# A Nanobody at the Surface of an Archaeal Lrp/AsnC Regulator

The target is an Lrp/AsnC family transcriptional regulator from Archaea.

Target sequence: MITAYFLCKARQGKLKIAANSLREHEELEDVNETLGNYDIICKGVFEDMDDLKTFIQNKLQITDGIKDTETLMVIG

Starting nanobody, numbered sequentially rather than by an antibody scheme: QVQLVESGGGLVQAGGSLRLSCAASGFTFTILATHWYRQAPGKEREWVAAIYGRSGKTHYADSVKGRFTISRDNAKNTVYLQMNSLKPEDTAVYYCNVLVLTGDYSRVYYWGQGTQVTVSA

Computed backbone of the complex, before any changes:
């Protein structure tokens, strides 16, 4: 099992849409809006690297209202 | 109101099998995931398995891989945990846990009351 955090930037005026769209993803445990260089932090748990990559490419990066993402894999 | 009822627990000899059920009722919201947890006396609750509500994808703890199978029957709104090749260390209270997405985009967890599984040597 792999745990990862995702730091997301929302498109201008789309923060609520982005956060709510992320909350529809069953792979995510938490979705929180933040202040700082990123607008949203969320956490997910994945079977392996292929599962994580598939989620990033097919769900995270195409989520309505999302401009950019950064992935932090948990190593300990 | 949402209710989760676990059933299927009991006493079984090592090497035996049991099938747990988690029947959900009163739902007007989307179920994102169903999990099974277990807690043995004097130990922390541990995650066992999950099935996702949209994809049907399944995940297992290493300690149960190859022995346990999680599945669902959408027509009955019920999730099952088939437990094969049971060991005394599988003895625990088993809980189902459901992640729900509400109409106002809140993510809420519901817990069942638990069902006892006892595996004798």
């Amino acid at each position: 099992m792999i745990t990862a955090y995702f730091l997301c930037k929302a498109r201008q005026g789309k923060l609520k849409i982005a956060a709510n769209s992320l909350r529809e993803h069953e792979e995510l445990e938490d979705v929180n809006e933040t202040l700082g260089n990123y607008d949203i932090i969320c956490k997910g748990v994945f079977e392996d690297m292929d599962d994580l990559k598939t989620f990033i490419q097919n769900k995270l990066q195409i989520t309505d209202g999302i401009k950019d993402t950064e992935t932090l894999m948990v190593i300990g | 109101q949402v209710q989760l009822v676990e059933s299927g627990g009991g006493l079984v000899q090592a090497g035996g099998s049991l099938r747990l059920s988690c029947a959900a009722s009163g739902f007007t919201f989307t179920i994102l995931a169903t999990h099974w947890y277990r807690q043995a006396p004097g130990k922390e609750r541990e995650w066992v398995a999950a099935i996702y509500g949209r994809s049907g994808k399944t995940h297992y703890a290493d300690s149960v891989k190859g022995r346990f199978t999680i599945s669902r029957d959408n027509a009955k709104n019920t999730v099952y945990l088939q437990m094969n090749s049971l060991k005394p260390e599988d003895t625990a209270v088993y809980y189902c846990n459901v992640l729900v997405l509400t109409g106002d985009y809140s993510r809420v967890y519901y817990w069942g009351q638990g069902t006892q599984v006892t595996v004798s040597a």

Every structure and every change in binding described here is a computed prediction, not a measurement.

## The CDR2 and CDR3 loops

The first variant carries Y52F in CDR2, where the binder's Tyr52 rests against target Glu26 and Glu27. Taken on its own, Y52F is predicted to be roughly binding-neutral, so the starting sequence remains the working design. Phenylalanine keeps the same packing, which suggests that the ring matters more than its hydroxyl. Elsewhere, binder His59 loses a hydrogen bond to target Glu47.

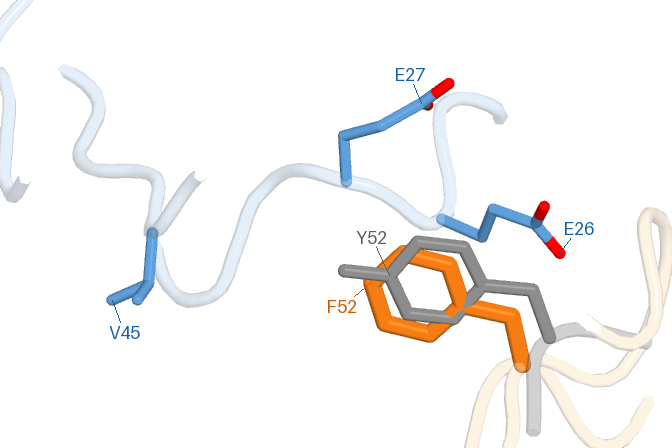
Y52F beside target Glu26, Glu27 and Val45, with the old side chain in gray, the new one in orange and target residues in blue. Dashes in these pictures mark polar contacts in a single prediction; a bond that most other predictions lack is treated as absent in the text.

G103R replaces a CDR3 glycine that has no lasting contact with the target. Once it is introduced, the modelled interaction persists essentially unaltered, and the mutation is not kept. The arginine finds no steady partner either, so positive charge seems of little use unless it is placed where it can engage the target.

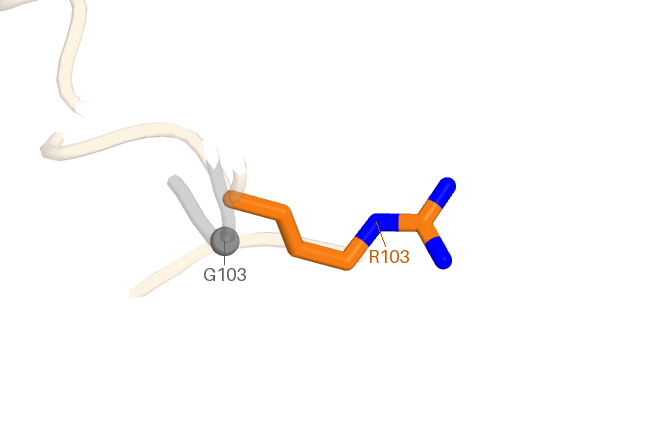
G103R, with no target residue near enough to be drawn.

K57N alters the CDR2 lysine that forms a salt bridge with target Asp51. In this variant, the binder's predicted hold on the target is weaker, and Lys57 stays. The complex cannot be modelled reliably, but a shorter, uncharged asparagine would be expected to forfeit the ion pair.

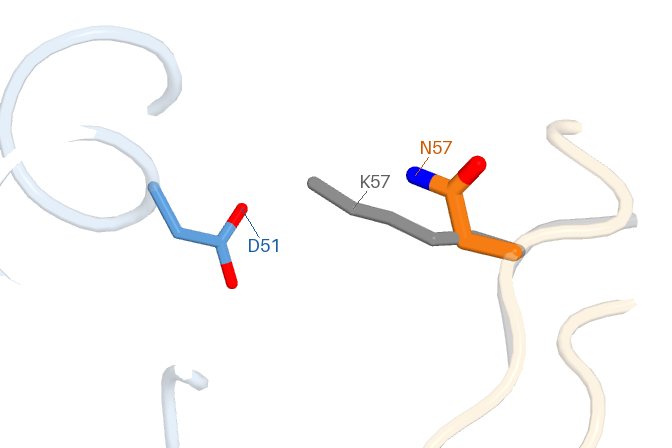
K57N near target Asp51, overlaid on the working design's pose.

L101M+Y105N changes two CDR3 residues. Leu101 lies against target Arg23 and Glu24, while Tyr105 covers Asn20 and Glu24 of the same target helix and hydrogen bonds to the latter. Swapped into the working design, the pair severely impairs predicted binding and is dropped. No trustworthy structure results. Losing the broad aromatic contact with the helix is a plausible cause, though the two mutations cannot be judged separately.

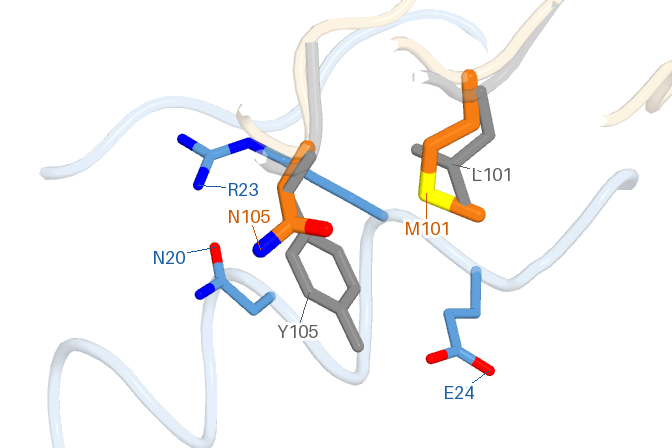
L101M+Y105N overlaid on the working design's pose, with target Asn20, Arg23 and Glu24.

## Around the end of the target helix

Y105G+R107T removes the same helix-covering tyrosine along with CDR3 Arg107, which leans on target Arg23 and hydrogen bonds to the target backbone at Arg23, His25 and Leu28. With these mutations, the binder is predicted to hold the target far less firmly, and neither is kept. The new contacts are uncertain. Glycine has no side chain to pack and threonine is probably too short to reach that backbone, so either could be responsible.

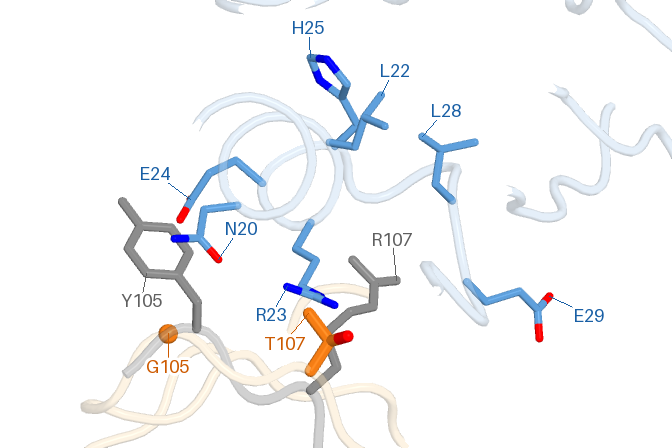
Y105G+R107T with target residues including Asn20, Arg23, Glu24, His25 and Leu28.

In L32Y+R54H, both original residues touch target Glu26. Leu32 of CDR1 sits against it, while Arg54 of CDR2 adds a backbone hydrogen bond to its packing and also grips target Glu24 by a salt bridge and a bond to the main chain. Computed binding deteriorates sharply versus the working design, which stands. The variant has no dependable placement. Histidine, short and mostly neutral, is probably a poor partner for the glutamate, and the tyrosine may add crowding.

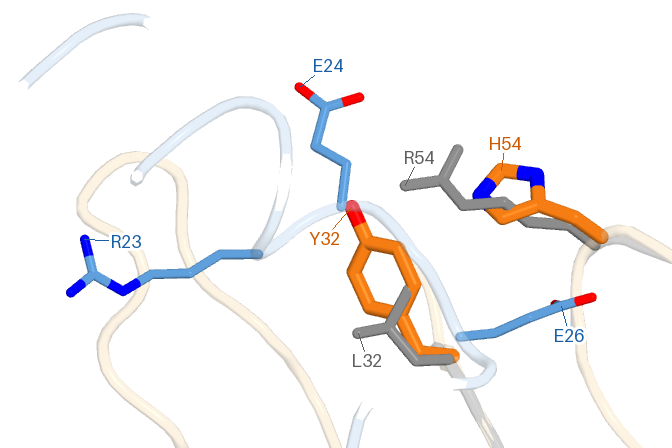
L32Y+R54H overlaid on the working design's pose, with target Arg23, Glu24 and Glu26.

R107M changes only the arginine that bonds to the target backbone at Arg23, His25 and Leu28. By itself, it is predicted to strongly disfavor binding and is discarded. No clear binding mode emerges. Methionine is long and flexible but its side chain donates no hydrogen bonds, which suggests that this site needs a polar tip to satisfy backbone carbonyls.

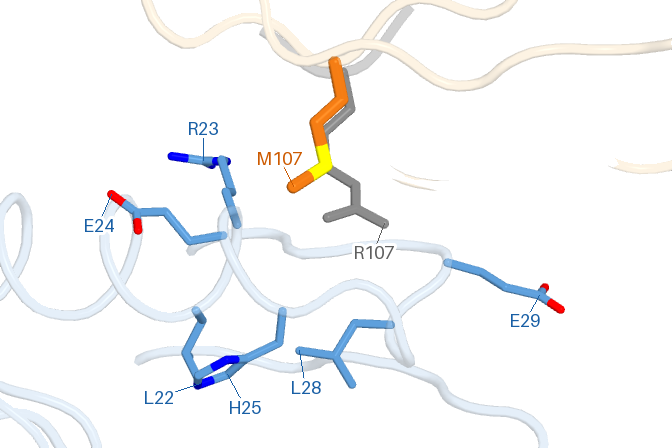
R107M overlaid on the working design's pose, near target Arg23, His25 and Leu28.

L32V+R107Y shortens the leucine beside target Glu26 and exchanges the same backbone-binding arginine for a ring. Once both are introduced, the predicted interaction weakens greatly, and the pair is set aside. Without a reliable structure, the loss could reflect poorer packing by valine, disrupted hydrogen bonding at binder position 107, or both.

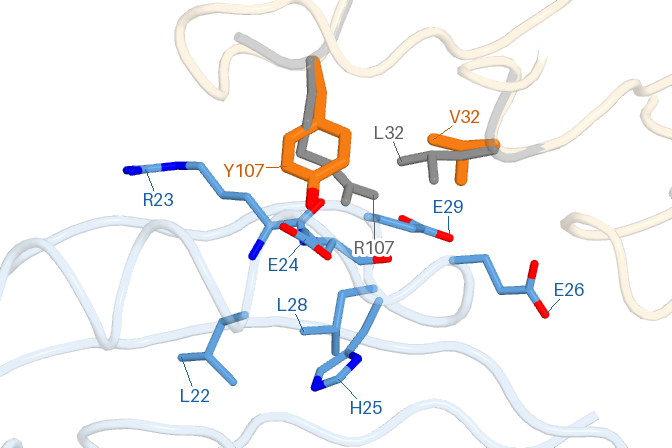
L32V+R107Y overlaid on the working design's pose, near target Arg23, His25, Glu26 and Leu28.

R54Y+S55D alters adjacent CDR2 residues: Arg54 pairs with target Glu24 and touches Glu26, and Ser55 hydrogen bonds to that same Glu26 through backbone and side chain. In this variant, the binder's modelled hold is much weaker, so both original residues stay. Its contacts cannot be assigned. Removing a positive charge and adding a negative one beside target glutamates probably turns attraction into repulsion.

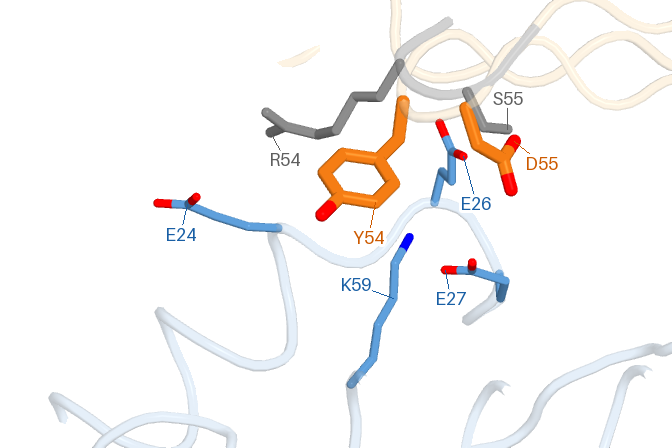
R54Y+S55D overlaid on the working design's pose, with target Glu24, Glu26, Glu27 and Lys59.

R54W replaces only the arginine that spans target Glu24 and Glu26. Placed in the working design, it is computed to impair binding heavily and is not retained. The model offers no credible arrangement. Tryptophan, like the histidine and tyrosine tried here in pairs, lacks arginine's flexible reach and dependable charge, so the salt bridge is likely important.

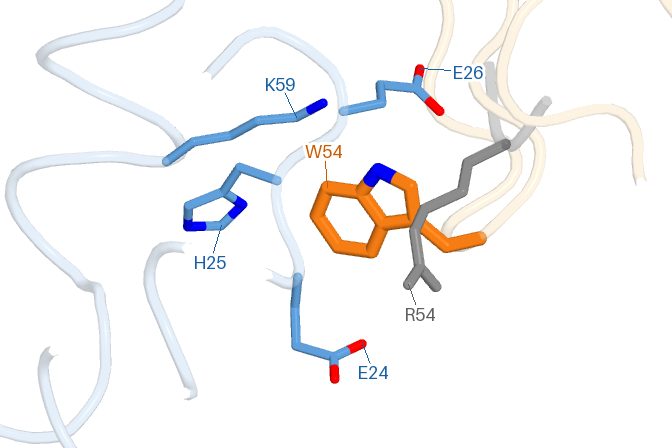
R54W with target Glu24, His25, Glu26 and Lys59.

R107Y now appears without L32V, again removing the arginine that bonds to the target backbone. With it, the binder is expected to hold the target far less firmly, and the working design is unchanged. The geometry is unresolved, but this mutation is evidently enough for a large loss. A rigid ring may be unable to bring its hydroxyl to the carbonyls that arginine reaches.

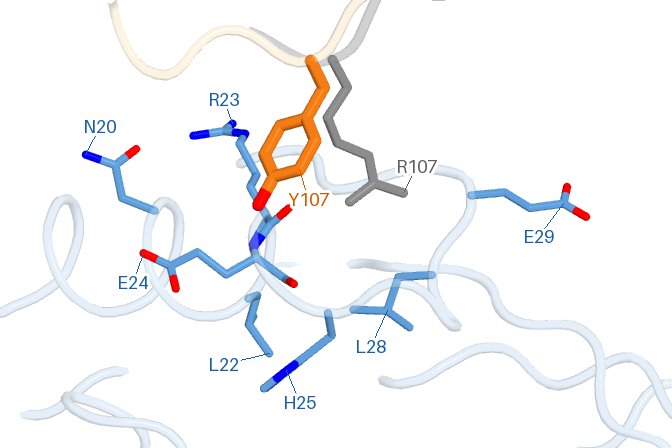
R107Y overlaid on the working design's pose, near target Arg23, His25 and Leu28.

## Along the target's acidic loop

A33R lengthens a CDR1 alanine that makes no persistent contact with the target. Predicted binding improves over the working design, and the mutation is carried forward. Arg33 hydrogen bonds to the target backbone at Glu26 and Leu28. Its length probably bridges a gap that alanine leaves open, and its charge should suit this glutamate-rich loop, although no salt bridge appears in this variant.

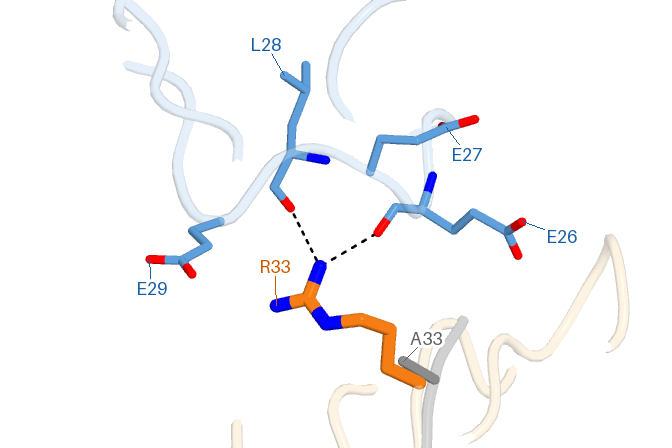
A33R with target Glu26, Glu27, Leu28 and Glu29.

Y52F is tried again with Arg33 in place, while binder Tyr52 still rests on target Glu26 and Glu27. As a lone addition, it appears binding-neutral in the prediction and is not adopted. The ring packs as before. Binder Arg33 loses its hydrogen bond to the target's Leu28 backbone, apparently at little cost.

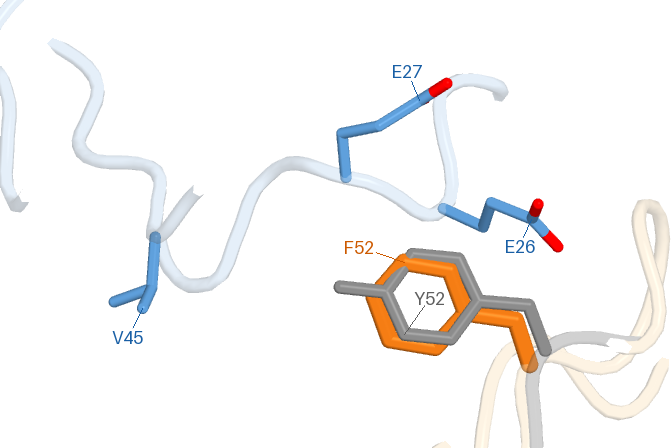
Y52F with target Glu26, Glu27 and Val45.

R107Q puts a neutral amide in place of the arginine that bonds to the backbone of target Arg23, His25 and Leu28. Once it is introduced, the computed interaction strengthens, and the working design becomes A33R+R107Q. Gln107 gives up the bond to target His25 but keeps the others, along with the packing against target Arg23. Target Glu29 gains a salt bridge from binder Arg33 and a hydrogen bond from binder Tyr109, and binder His59 settles against target Met1.

Position 107 therefore seems to need a flexible hydrogen bond donor of sufficient reach, which methionine, threonine and tyrosine are not. The gain may come from the new contacts at target Glu29. Glutamine is tested only alongside Arg33, so its benefit may depend on that residue.

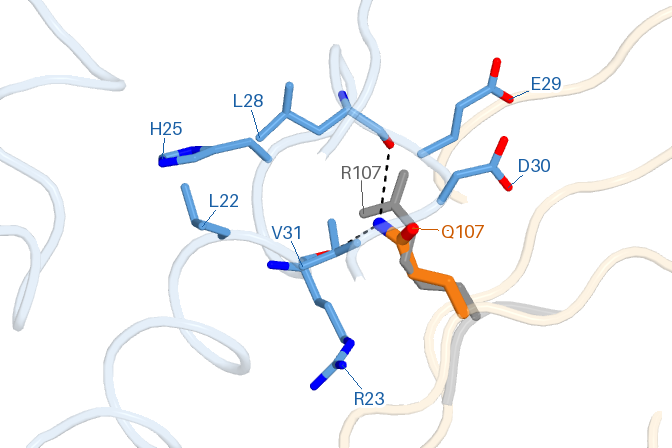
R107Q with target residues including Arg23, His25, Leu28 and Glu29.

L32K brings a positive charge to the CDR1 position where leucine lies against target Glu26. In this variant, the binder's predicted hold is weaker, so Leu32 remains. The lysine still touches that glutamate and bonds to the target backbone at Arg23, His25 and Leu28. However, binder Gln107 loses its own bonds to that stretch, and binder Arg54 no longer packs against target Glu26. The lysine seems to compete for carbonyls that are already satisfied, so its new bonds come at the expense of existing ones.

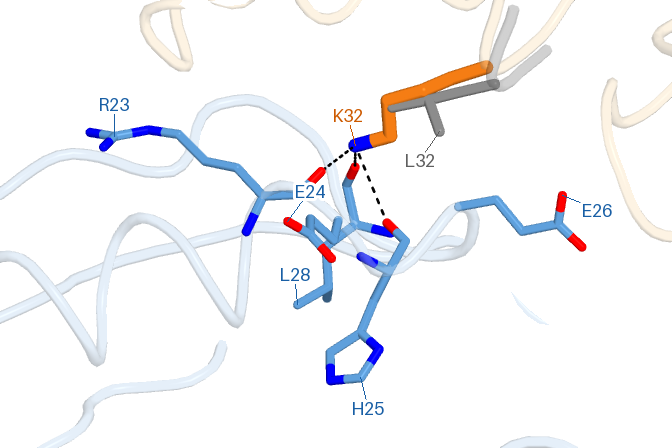
L32K with target Arg23, Glu24, His25, Glu26 and Leu28.

## Carboxylates and the side chains around them

K57Y substitutes a ring for the CDR2 lysine paired with target Asp51. Swapped into the working design, it impairs modelled binding and is left out. Tyr57 only grazes target Glu47, and the salt bridge is gone. Since asparagine also fares worse here, the likely common cause is the missing positive charge.

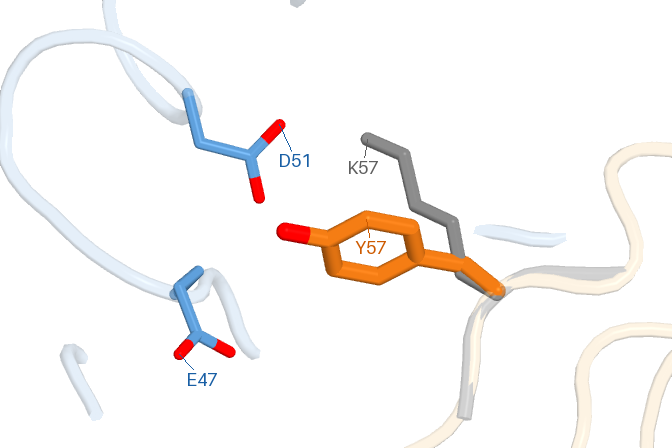
K57Y with target Glu47 and Asp51.

R33P+Y109E changes two partners of target Glu29. Binder Arg33 packs and pairs with it while bonding to the target's Glu26 backbone, and CDR3 Tyr109 offers it a hydrogen bond. With both mutations, the binder is predicted to hold the target much less firmly, and neither is kept. No convincing complex is found. Proline cannot replace arginine's bonds and may distort CDR1, while the new glutamate would face a like charge, but their shares of the loss are unknown.

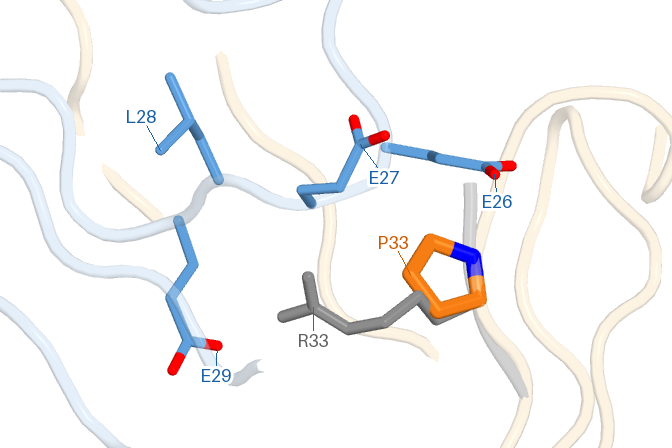
The R33P mutation with target Glu26, Glu27, Leu28 and Glu29.

Y52H+L101K affects two packing residues of the binder. In the working design, Tyr52 lies on target Glu26 and hydrogen bonds to the target's Val45 backbone, and Leu101 rests on target Arg23 and Glu24. Predicted binding falls steeply, and the working design stands. The contacts are too uncertain to explain the result. Histidine may pack less well than the larger ring, or lysine may sit poorly beside the target's arginine.

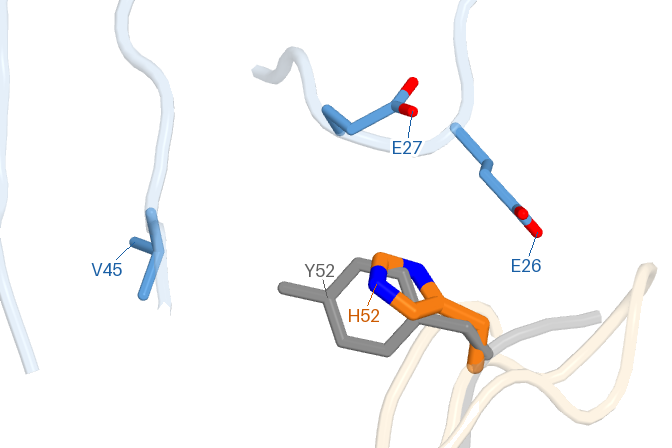
The Y52H mutation with target Glu26, Glu27 and Val45.

Y52F+L99F removes the hydroxyl of that same tyrosine and enlarges CDR3 Leu99, which only brushes target Leu28 and Glu29. Taken together, the mutations are predicted to favor binding, and both join the working design. Phe99 packs against target Glu29. Phe52 stays on target Glu26 without the bond to Val45, and binder Arg33 gains a hydrogen bond to the target's Glu27 backbone. Because Y52F is neutral in earlier backgrounds, fuller packing by Phe99 is a reasonable explanation, but L99F is never tested alone and the gain belongs to the pair.

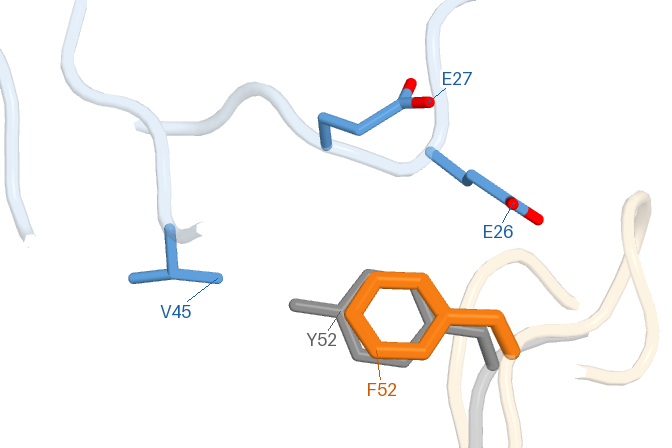
The Y52F mutation with target Glu26, Glu27 and Val45.

## The interface as a whole

The best design overall is A33R+Y52F+L99F+R107Q. Its interface is modelled with confidence, and it is predicted to bind far better than the starting nanobody.

Final sequence: QVQLVESGGGLVQAGGSLRLSCAASGFTFTILRTHWYRQAPGKEREWVAAIFGRSGKTHYADSVKGRFTISRDNAKNTVYLQMNSLKPEDTAVYYCNVFVLTGDYSQVYYWGQGTQVTVSA

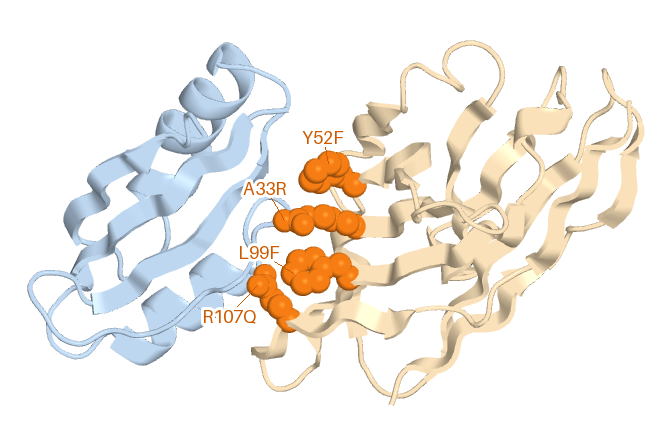
The whole final complex, with the target in pale blue, the binder in pale orange and the side chains that differ from the start as orange spheres.

The predictions favor long, positive side chains placed where they reach the target's carboxylates: binder Arg54 at target Glu24, Arg33 at target Glu29 and the nearby loop backbone, and Lys57 at target Asp51. For the target backbone at Arg23 and Leu28, they favor a flexible hydrogen bond donor at binder position 107, with glutamine ahead of arginine when Arg33 is present.

Around these polar contacts, the favored design has nonpolar or aromatic packing. Binder Leu32 and a six-membered ring at position 52 lie against target Glu26, binder Phe99 against target Glu29, and binder Leu101 and Tyr105 along the helix. The binder's Ser55 and Tyr109 add hydroxyl groups for target glutamates. The evidence for positions 55, 99, 101, 105 and 109 is less direct, since they change only in pairs.

The predictions disfavor rings at binder positions 54 and 107, a nonpolar tip at 107, loss of the charge at 57, and a donor at 32 that competes for backbone already engaged. Acidic residues facing the target's glutamates are probably best avoided too, and a positive charge with no partner, as at binder position 103, brings no predicted benefit.